# Shaping a nanobody against 7,8-dihydroneopterin aldolase

The starting design is a 122-residue nanobody that has no well-defined seat on its target, the folate-pathway enzyme 7,8-dihydroneopterin aldolase from Bacteria candidate phyla.

Target sequence: MADKLLLEDVRFYGQHGLTKAEQTVGAWFSVDAELALDLGPAALSDDLGAAVDYGAVARRIVEIGTGQRVNLIERLAGLMADALLREFPAQEVRVRVRKLTPPLHGLVGTPAVELVRRRR

Starting nanobody: QVQLQESGGGLVQAGGSLRLSCAASGTTFKIFAMGWYRQAPGKERELVAGILTDGYTNYADSVKGRFTISRDNAKNTVYLQMNSLKPEDTAVYYCAVGNSGALSSGENYRYWGQGTQVTVSS

Computed backbone of the complex, before any changes:
Amino acid sequence: MADKLLLEDVRFYGQHGLTKAEQTVGAWFSVDAELALDLGPAALSDDLGAAVDYGAVARRIVEIGTGQRVNLIERLAGLMADALLREFPAQEVRVRVRKLTPPLHGLVGTPAVELVRRRR
Amino acid sequence: QVQLQESGGGLVQAGGSLRLSCAASGTTFKIFAMGWYRQAPGKERELVAGILTDGYTNYADSVKGRFTISRDNAKNTVYLQMNSLKPEDTAVYYCAVGNSGALSSGENYRYWGQGTQVTVSS
Repeated sequence: MADKLLLEDVRFYGQHGLTKAEQTVGAWFSVDAELALDLGPAALSDDLGAAVDYGAVARRIVEIGTGQRVNLIERLAGLMADALLREFPAQEVRVRVRKLTPPLHGLVGTPAVELVRRRR
Repeated sequence: QVQLQESGGGLVQAGGSLRLSCAASGTTFKIFAMGWYRQAPGKERELVAGILTDGYTNYADSVKGRFTISRDNAKNTVYLQMNSLKPEDTAVYYCAVGNSGALSSGENYRYWGQGTQVTVSS
């Protein structure tokens, strides 16, 4: 399916990570999501009911990112991708999670993971 | 516009059962998510149960084991079988449908029914 709903740079603050600093200080996270959807009905009709609410997608990402603490950004991405695939009518979900300001000694740059899940 | 028609509410004694139905009509799109919400006087509307096209369900903790949600995709109809009813279940029950399939209490459904009263007397 070529049509996609895209969210870019959905941000939340969280205390995900293995180190004491990550668990106490925390970091900002940024999430991109792509939901493979049929956008034709909404594009044709201008009917709100035909569209997937991108606000609902963003809220779900933030709820997952702030409602729990995990050790790995891979786990965080997996929880988000699985939830989005389950809860929205997407055939495929791609989720990229970035830890923007990790409080790690010597680390320069932005660690990130990207996961893809498909509906069977 | 999608129209939702609820039925099956009423007055029942504690321990009794009711079956709610909600038929959706007027849709030009496939309905992904259907659900039941309830609102008691002075309280916020809360999720009771939700069901997706593929049969995946979610229930509020307060109704697990007592309520069963089901749907008939060919008829665009969702059902709520309510058993072992308690006075605390007294509320207006609302049918909701949409393409935002989040089944949590923060669900943003696009179309809502007008509600049907369920009253459970002790």

Nothing here has been measured at the bench; the structures and all effects on binding are computed predictions. Residues are numbered sequentially along each chain, not by an antibody scheme. A script chooses the swaps, and each mutant is compared with the parent sequence, meaning the best design so far.

## 1. F32W/D54T/A102K

If F32W/D54T/A102K is introduced, the predicted verdict for binding is improvement. The nanobody now settles into a definite pose. In CDR1, Trp32 lies against target Glu87, Phe88 and Pro89 and hydrogen-bonds to the Glu87 backbone, plausibly through the indole NH that phenylalanine lacks. In CDR2, Thr54 only grazes target Arg119. In CDR3, Lys102 rests against target Glu87 and Arg60, despite sharing the arginine's charge.

The swaps arrive together, so none can claim the gain alone. All three are carried forward.

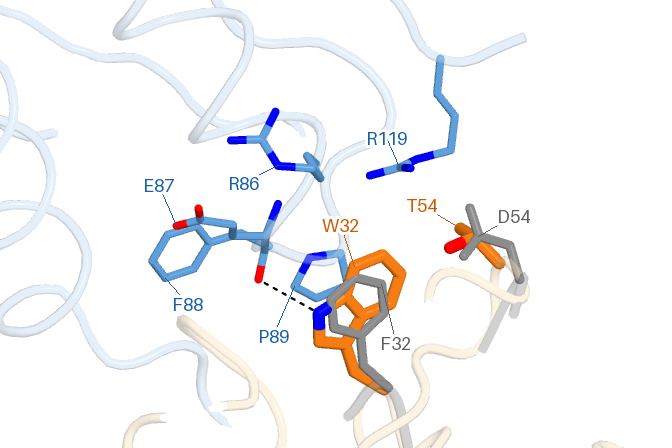
F32W and D54T beside target Arg86 to Pro89 and Arg119, with old side chains in gray, new ones in orange and target residues in blue. Each close-up shows one of several predicted models, with close polar atoms joined by dashes; the text follows the consensus of the predictions, so the two can differ.

## 2. F29Y/S100W

F29Y/S100W in the binder is expected to raise affinity for the target. Ser100 in CDR3 touches target Val52 and Phe88 and hydrogen-bonds to the Asp53 backbone. Tryptophan gives up that bond but spreads across target Ala56, Arg60, Glu87 and Phe88. In CDR1, Phe29 meets target Pro41, Gly49 and Ala50, whereas tyrosine keeps only Gly49.

Elsewhere, binder Trp32 gains a hydrogen bond to the target's Arg86 backbone and reaches Arg119, binder Leu52 meets Arg86, and binder Tyr111 lets go of target Asp47 and Gly49. The broad indole at 100 may well help, though this pair does not isolate it. Both swaps join the parent sequence.

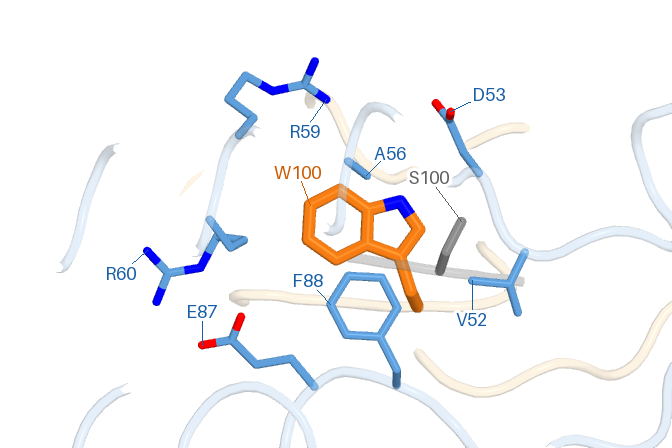
S100W among target Val52, Asp53, Ala56, Arg59, Arg60, Glu87 and Phe88.

## 3. Y29H/L52M/N99S

With Y29H/L52M/N99S, the modelled binder appears to bind much less tightly. In the parent sequence, Tyr29 rests on target Gly49, Leu52 in CDR2 leans on target Arg86, and Asn99 in CDR3 hydrogen-bonds to the backbone of target Ala51. The mutant has no reliable pose. A smaller ring, a more flexible chain or a shorter polar reach could each be responsible, and none is kept.

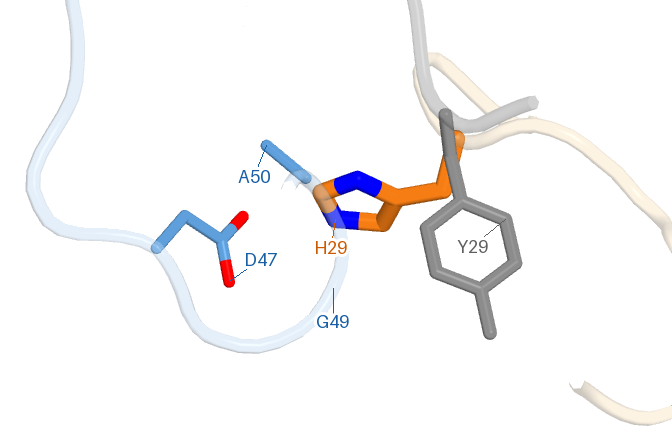
Y29H near target Asp47, Gly49 and Ala50.

## 4. Y29S

Here is the prediction for Y29S: binding is sharply down. Binder Tyr29 covers target Gly49, and with serine the nanobody no longer docks in a defined way. Glycine leaves its backbone open for a ring to lie on, and I suspect serine is too small to fill that role. Tyrosine stays.

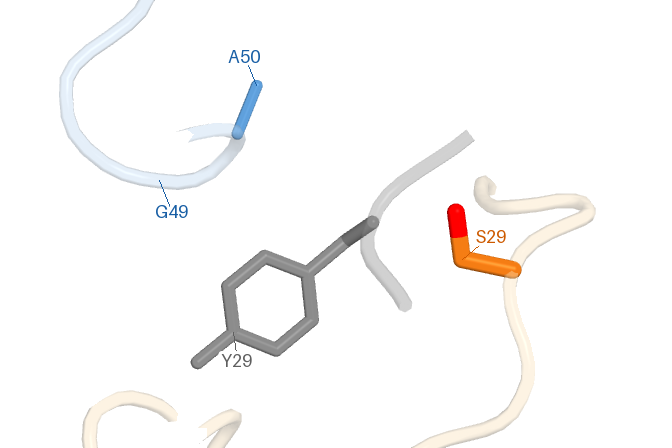
Y29S laid onto the parent's pose, beside target Gly49 and Ala50.

## 5. Y29Q/K30A/G101D

Introduce Y29Q/K30A/G101D, and the computed verdict is severe impairment. The swaps remove the ring over target Gly49, trim a CDR1 lysine that just brushes target Pro89, and replace binder Gly101, whose backbone hydrogen-bonds to that of target Glu87. No dependable pose remains. An aspartate so near a glutamate could be repelled, but the blame cannot be divided, and the parent sequence stands.

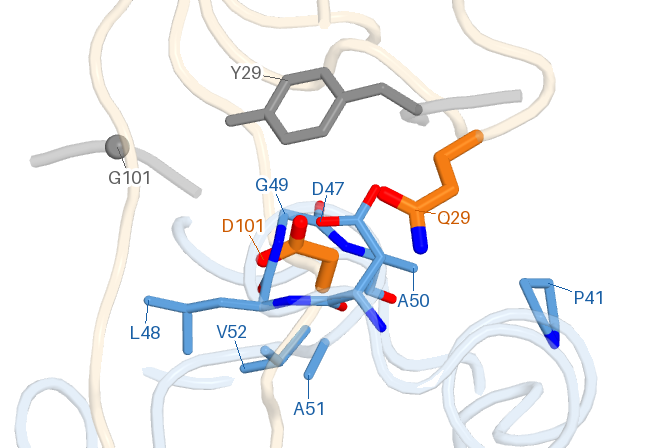
G101D and Y29Q laid onto the parent's pose, with target Pro41 and Asp47 to Val52.

## 6. G101T

G101T in the binder is expected to lower affinity greatly. This isolates the CDR3 glycine that pairs, main chain to main chain, with target Glu87, and the pose again becomes uncertain. Such a bond needs a close approach. A side chain probably either obstructs it or disfavors a loop conformation that glycine allows, so Gly101 is retained.

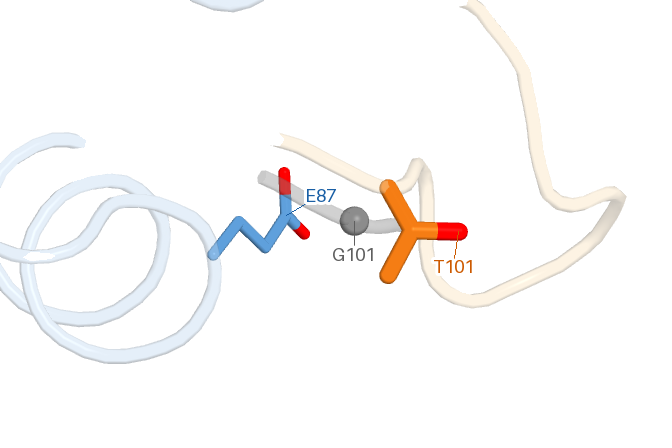
G101T next to target Glu87.

## 7. K102V

With K102V, the binder is predicted to hold the target far less tightly. In this parent sequence, Lys102 lies along target Arg60 and Glu87 and forms a salt bridge with target Glu63. The valine mutant finds no settled position. Short, branched and neutral, valine presumably lacks the reach or charge this spot needs, even though it removes a positive charge near Arg60. The swap is dropped.

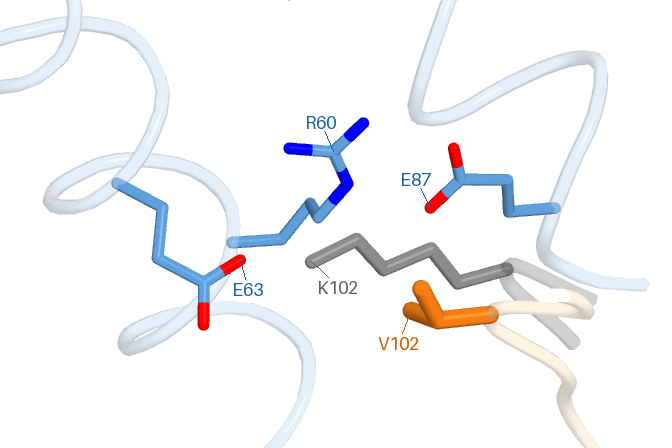
K102V with target Arg60, Glu63 and Glu87.

## 8. W32F/W100S/K102L

The computed call for W32F/W100S/K102L is that binding falls steeply. Both binder tryptophans revert to their starting residues, removing the indole that bonds to the backbone of target Arg86 and Glu87 and the one that spans target Ala56, Arg60, Glu87 and Phe88. Leucine also cannot reproduce the lysine's salt bridge to target Glu63. The pose is lost, with no single swap identifiable as the cause, and the mutant is set aside.

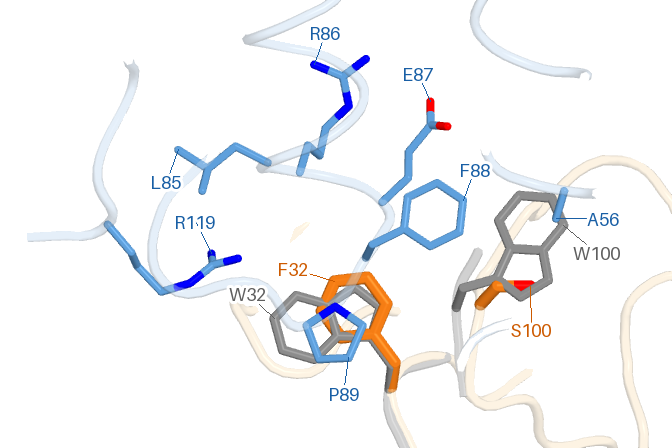
W32F and W100S laid onto the parent's pose, with target Ala56, Leu85 to Pro89 and Arg119.

## 9. W32F/G101A/K102V

If W32F/G101A/K102V goes in, the predicted result is a large impairment. All three parent residues engage target Glu87, and without them no clear docking emerges. K102V is already very damaging alone, so this says little about phenylalanine at 32 or alanine at 101 individually. The parent sequence is unchanged.

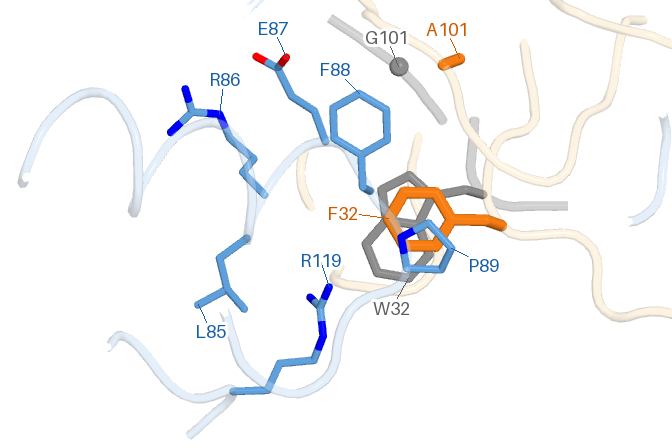
W32F and G101A beside target Leu85 to Pro89 and Arg119.

## 10. N108G

N108G in the binder is expected to raise affinity substantially. Neither asparagine nor glycine at this CDR3 position makes a lasting contact with the target, so the contacts do not explain the gain. Glycine may let the loop adopt its bound shape more easily, but that is conjecture. Gly108 enters the parent sequence.

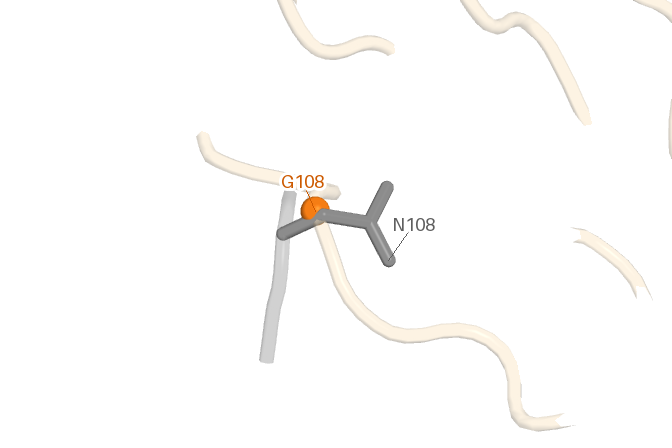
N108G, with no target residue close enough to be drawn.

## 11. K102L

With K102L, the modelled binder appears to bind far more weakly. It stays docked, but where Lys102 meets both target Arg60 and Glu87, leucine meets only Glu87. Binder Trp100 also loses its contact with Glu87. New hydrogen bonds from binder Tyr29 and Asn99 to the target backbone, at Gly49 and Ala50 respectively, evidently do not compensate.

The current parent sequence no longer shows the salt bridge from Lys102 to target Glu63, so that bridge cannot be the whole story. Valine and leucine together suggest a need for a long, unbranched chain with a polar tip. Lysine stays.

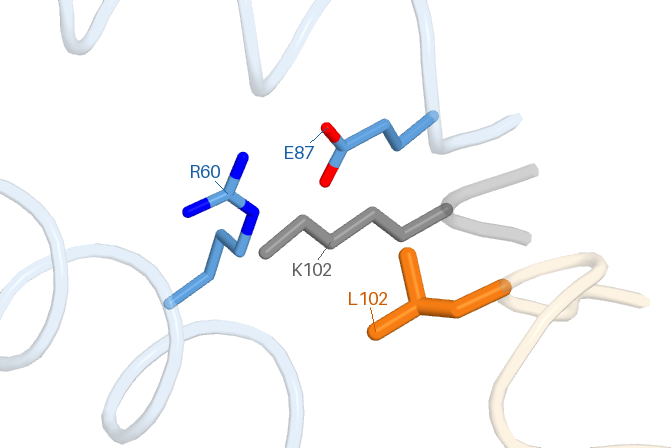
K102L with target Arg60 and Glu87.

## 12. T28V/T53R

Here is the prediction for T28V/T53R: binding is essentially flat. Binder positions 28 in CDR1 and 53 in CDR2 make no persistent contact before or after. Binder Tyr29 picks up target Pro41 and Ala50 without evident benefit, and neither swap is adopted.

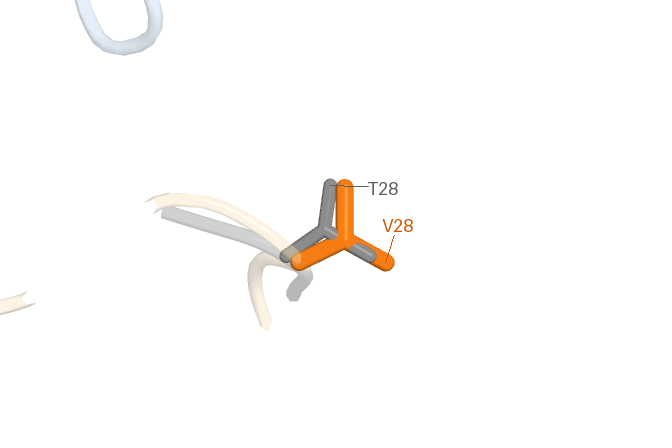
T28V, with no target residue near enough to show.

## 13. T28V

If T28V is introduced alone, the computed verdict is little or no change. Valine skims target Gly49, whereas threonine has no stable partner. Binder Tyr29 trades Gly49 for target Pro41 and a hydrogen bond to the Asp38 backbone, and binder Lys30 settles against target Pro89. This edge of the interface seems to allow roughly equivalent arrangements. Thr28 remains.

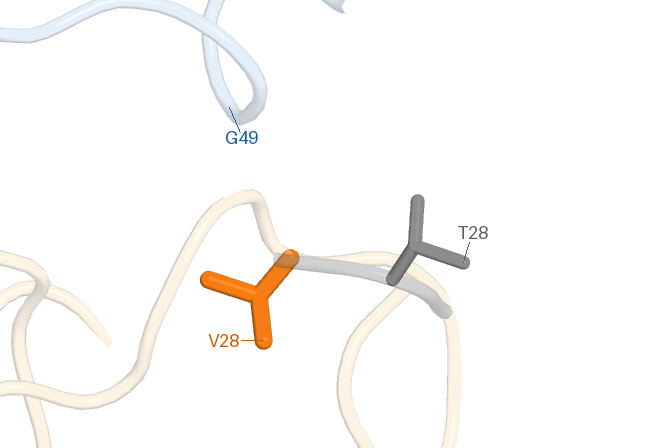
T28V near target Gly49, with the old binder laid onto the new pose.

## 14. N99K/W100F/E107V

N99K/W100F/E107V in the binder is expected to lower affinity drastically. These CDR3 swaps replace the asparagine bonded to the target's Ala51 backbone, shrink the ring at 100, and remove the glutamate that forms a salt bridge with target Arg59. The mutant cannot be placed with confidence. Any of the three might contribute, and all are discarded.

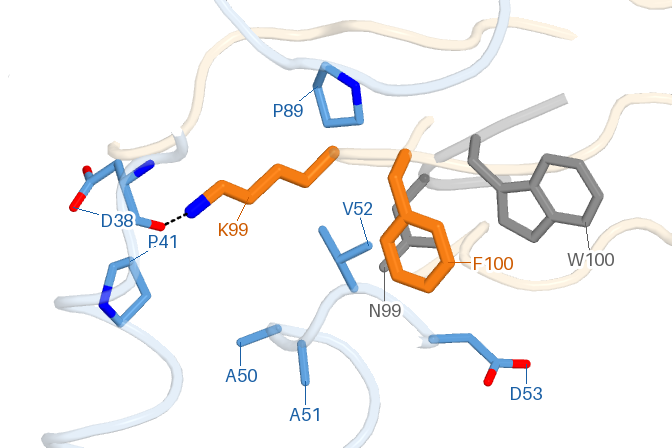
W100F and N99K with target Asp38, Pro41, Ala50 to Asp53 and Pro89.

## 15. G106S

With G106S, the binder is predicted to bind about as tightly as before. Neither residue engages the target consistently. Unlike binder Gly101, this CDR3 glycine seems replaceable, at least by serine, but nothing is gained and the parent sequence keeps it.

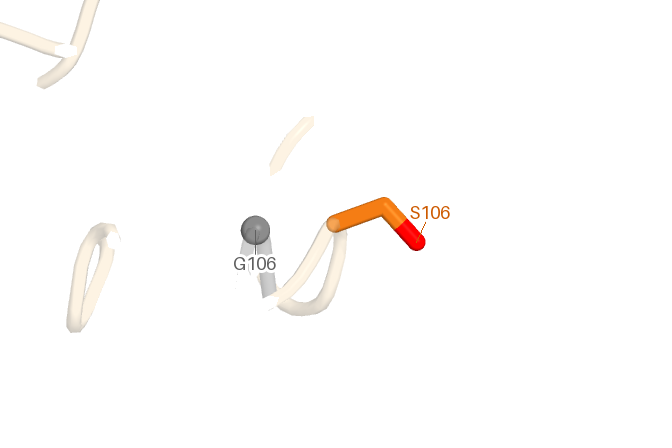
G106S, with no target residue within drawing distance.

## 16. W100F

The computed call for W100F is that binding is far down. Phenylalanine still touches target Ala56 and Phe88 and adds Asp53, but it loses the tryptophan's contacts with Arg60 and Glu87. Binder Tyr29 gains target Ala50, to no avail. An aromatic ring alone is apparently insufficient: the larger indole seems necessary to span the helices carrying Arg60 and Glu87. Trp100 is kept.

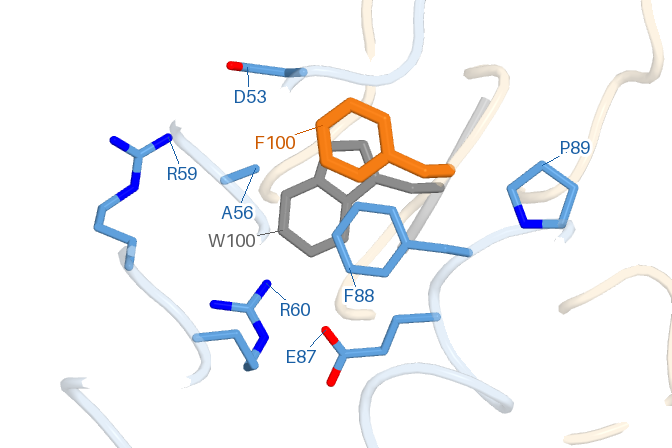
W100F among target Asp53, Ala56, Arg59, Arg60 and Glu87 to Pro89.

## 17. L52F/E107D

If L52F/E107D is introduced, the predicted verdict is heavy impairment. Binder Leu52 sits against target Arg86, and binder Glu107 pairs with target Arg59 while lying near the like-charged Glu63. The mutant has no convincing pose. Phenylalanine may be too bulky, or aspartate too short to keep the salt bridge; the pair cannot tell us which. Neither is retained.

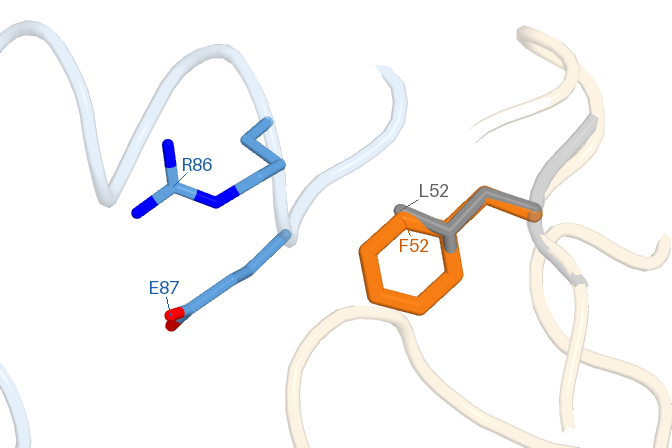
L52F laid onto the parent's pose, beside target Arg86 and Glu87.

## The final design and what the target wants

The best design overall is mutant 10, which carries F29Y/F32W/D54T/S100W/A102K/N108G relative to the start. It has a confidently modelled interface and is predicted to bind far better than the starting nanobody.

Final nanobody: QVQLQESGGGLVQAGGSLRLSCAASGTTYKIWAMGWYRQAPGKERELVAGILTTGYTNYADSVKGRFTISRDNAKNTVYLQMNSLKPEDTAVYYCAVGNWGKLSSGEGYRYWGQGTQVTVSS

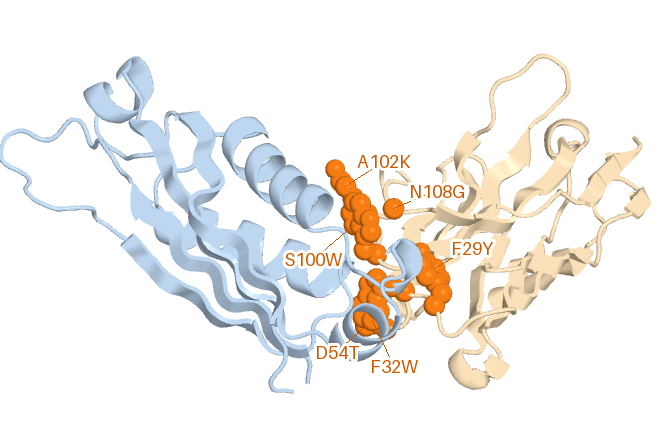
The whole final complex, with the target in pale blue, the binder in pale orange and side chains that differ from the start as orange spheres.

The predictions favor a binder that grips the target's Arg86 to Pro89 stretch, where a helix ends, together with the helical face bearing Ala56, Arg59 and Arg60. The clearest preferences, each backed by single swaps, lie in CDR3: a broad tryptophan at 100, a glycine at 101 for close backbone pairing with target Glu87, and a long lysine at 102. Glycine at binder 108 is also strongly favored over asparagine, although it has no steady contact.

In CDR1, the predictions favor a large ring at 29, near target Gly49. Binder Trp32 hydrogen-bonds to the target backbone at Arg86 and Glu87, binder Leu52 and Tyr56 rest against Arg86, binder Asn99 bonds to the target's Ala51 backbone, and binder Glu107 pairs with target Arg59. These supporting residues look worth preserving, though none is tested alone.

The changes to avoid are shrinking the rings at binder 29 or 100, crowding 101 with a side chain, and putting a branched hydrophobic residue at 102. The swaps tried at 28, 53 and 106, which have little or no contact with the target, leave predicted binding about where it is.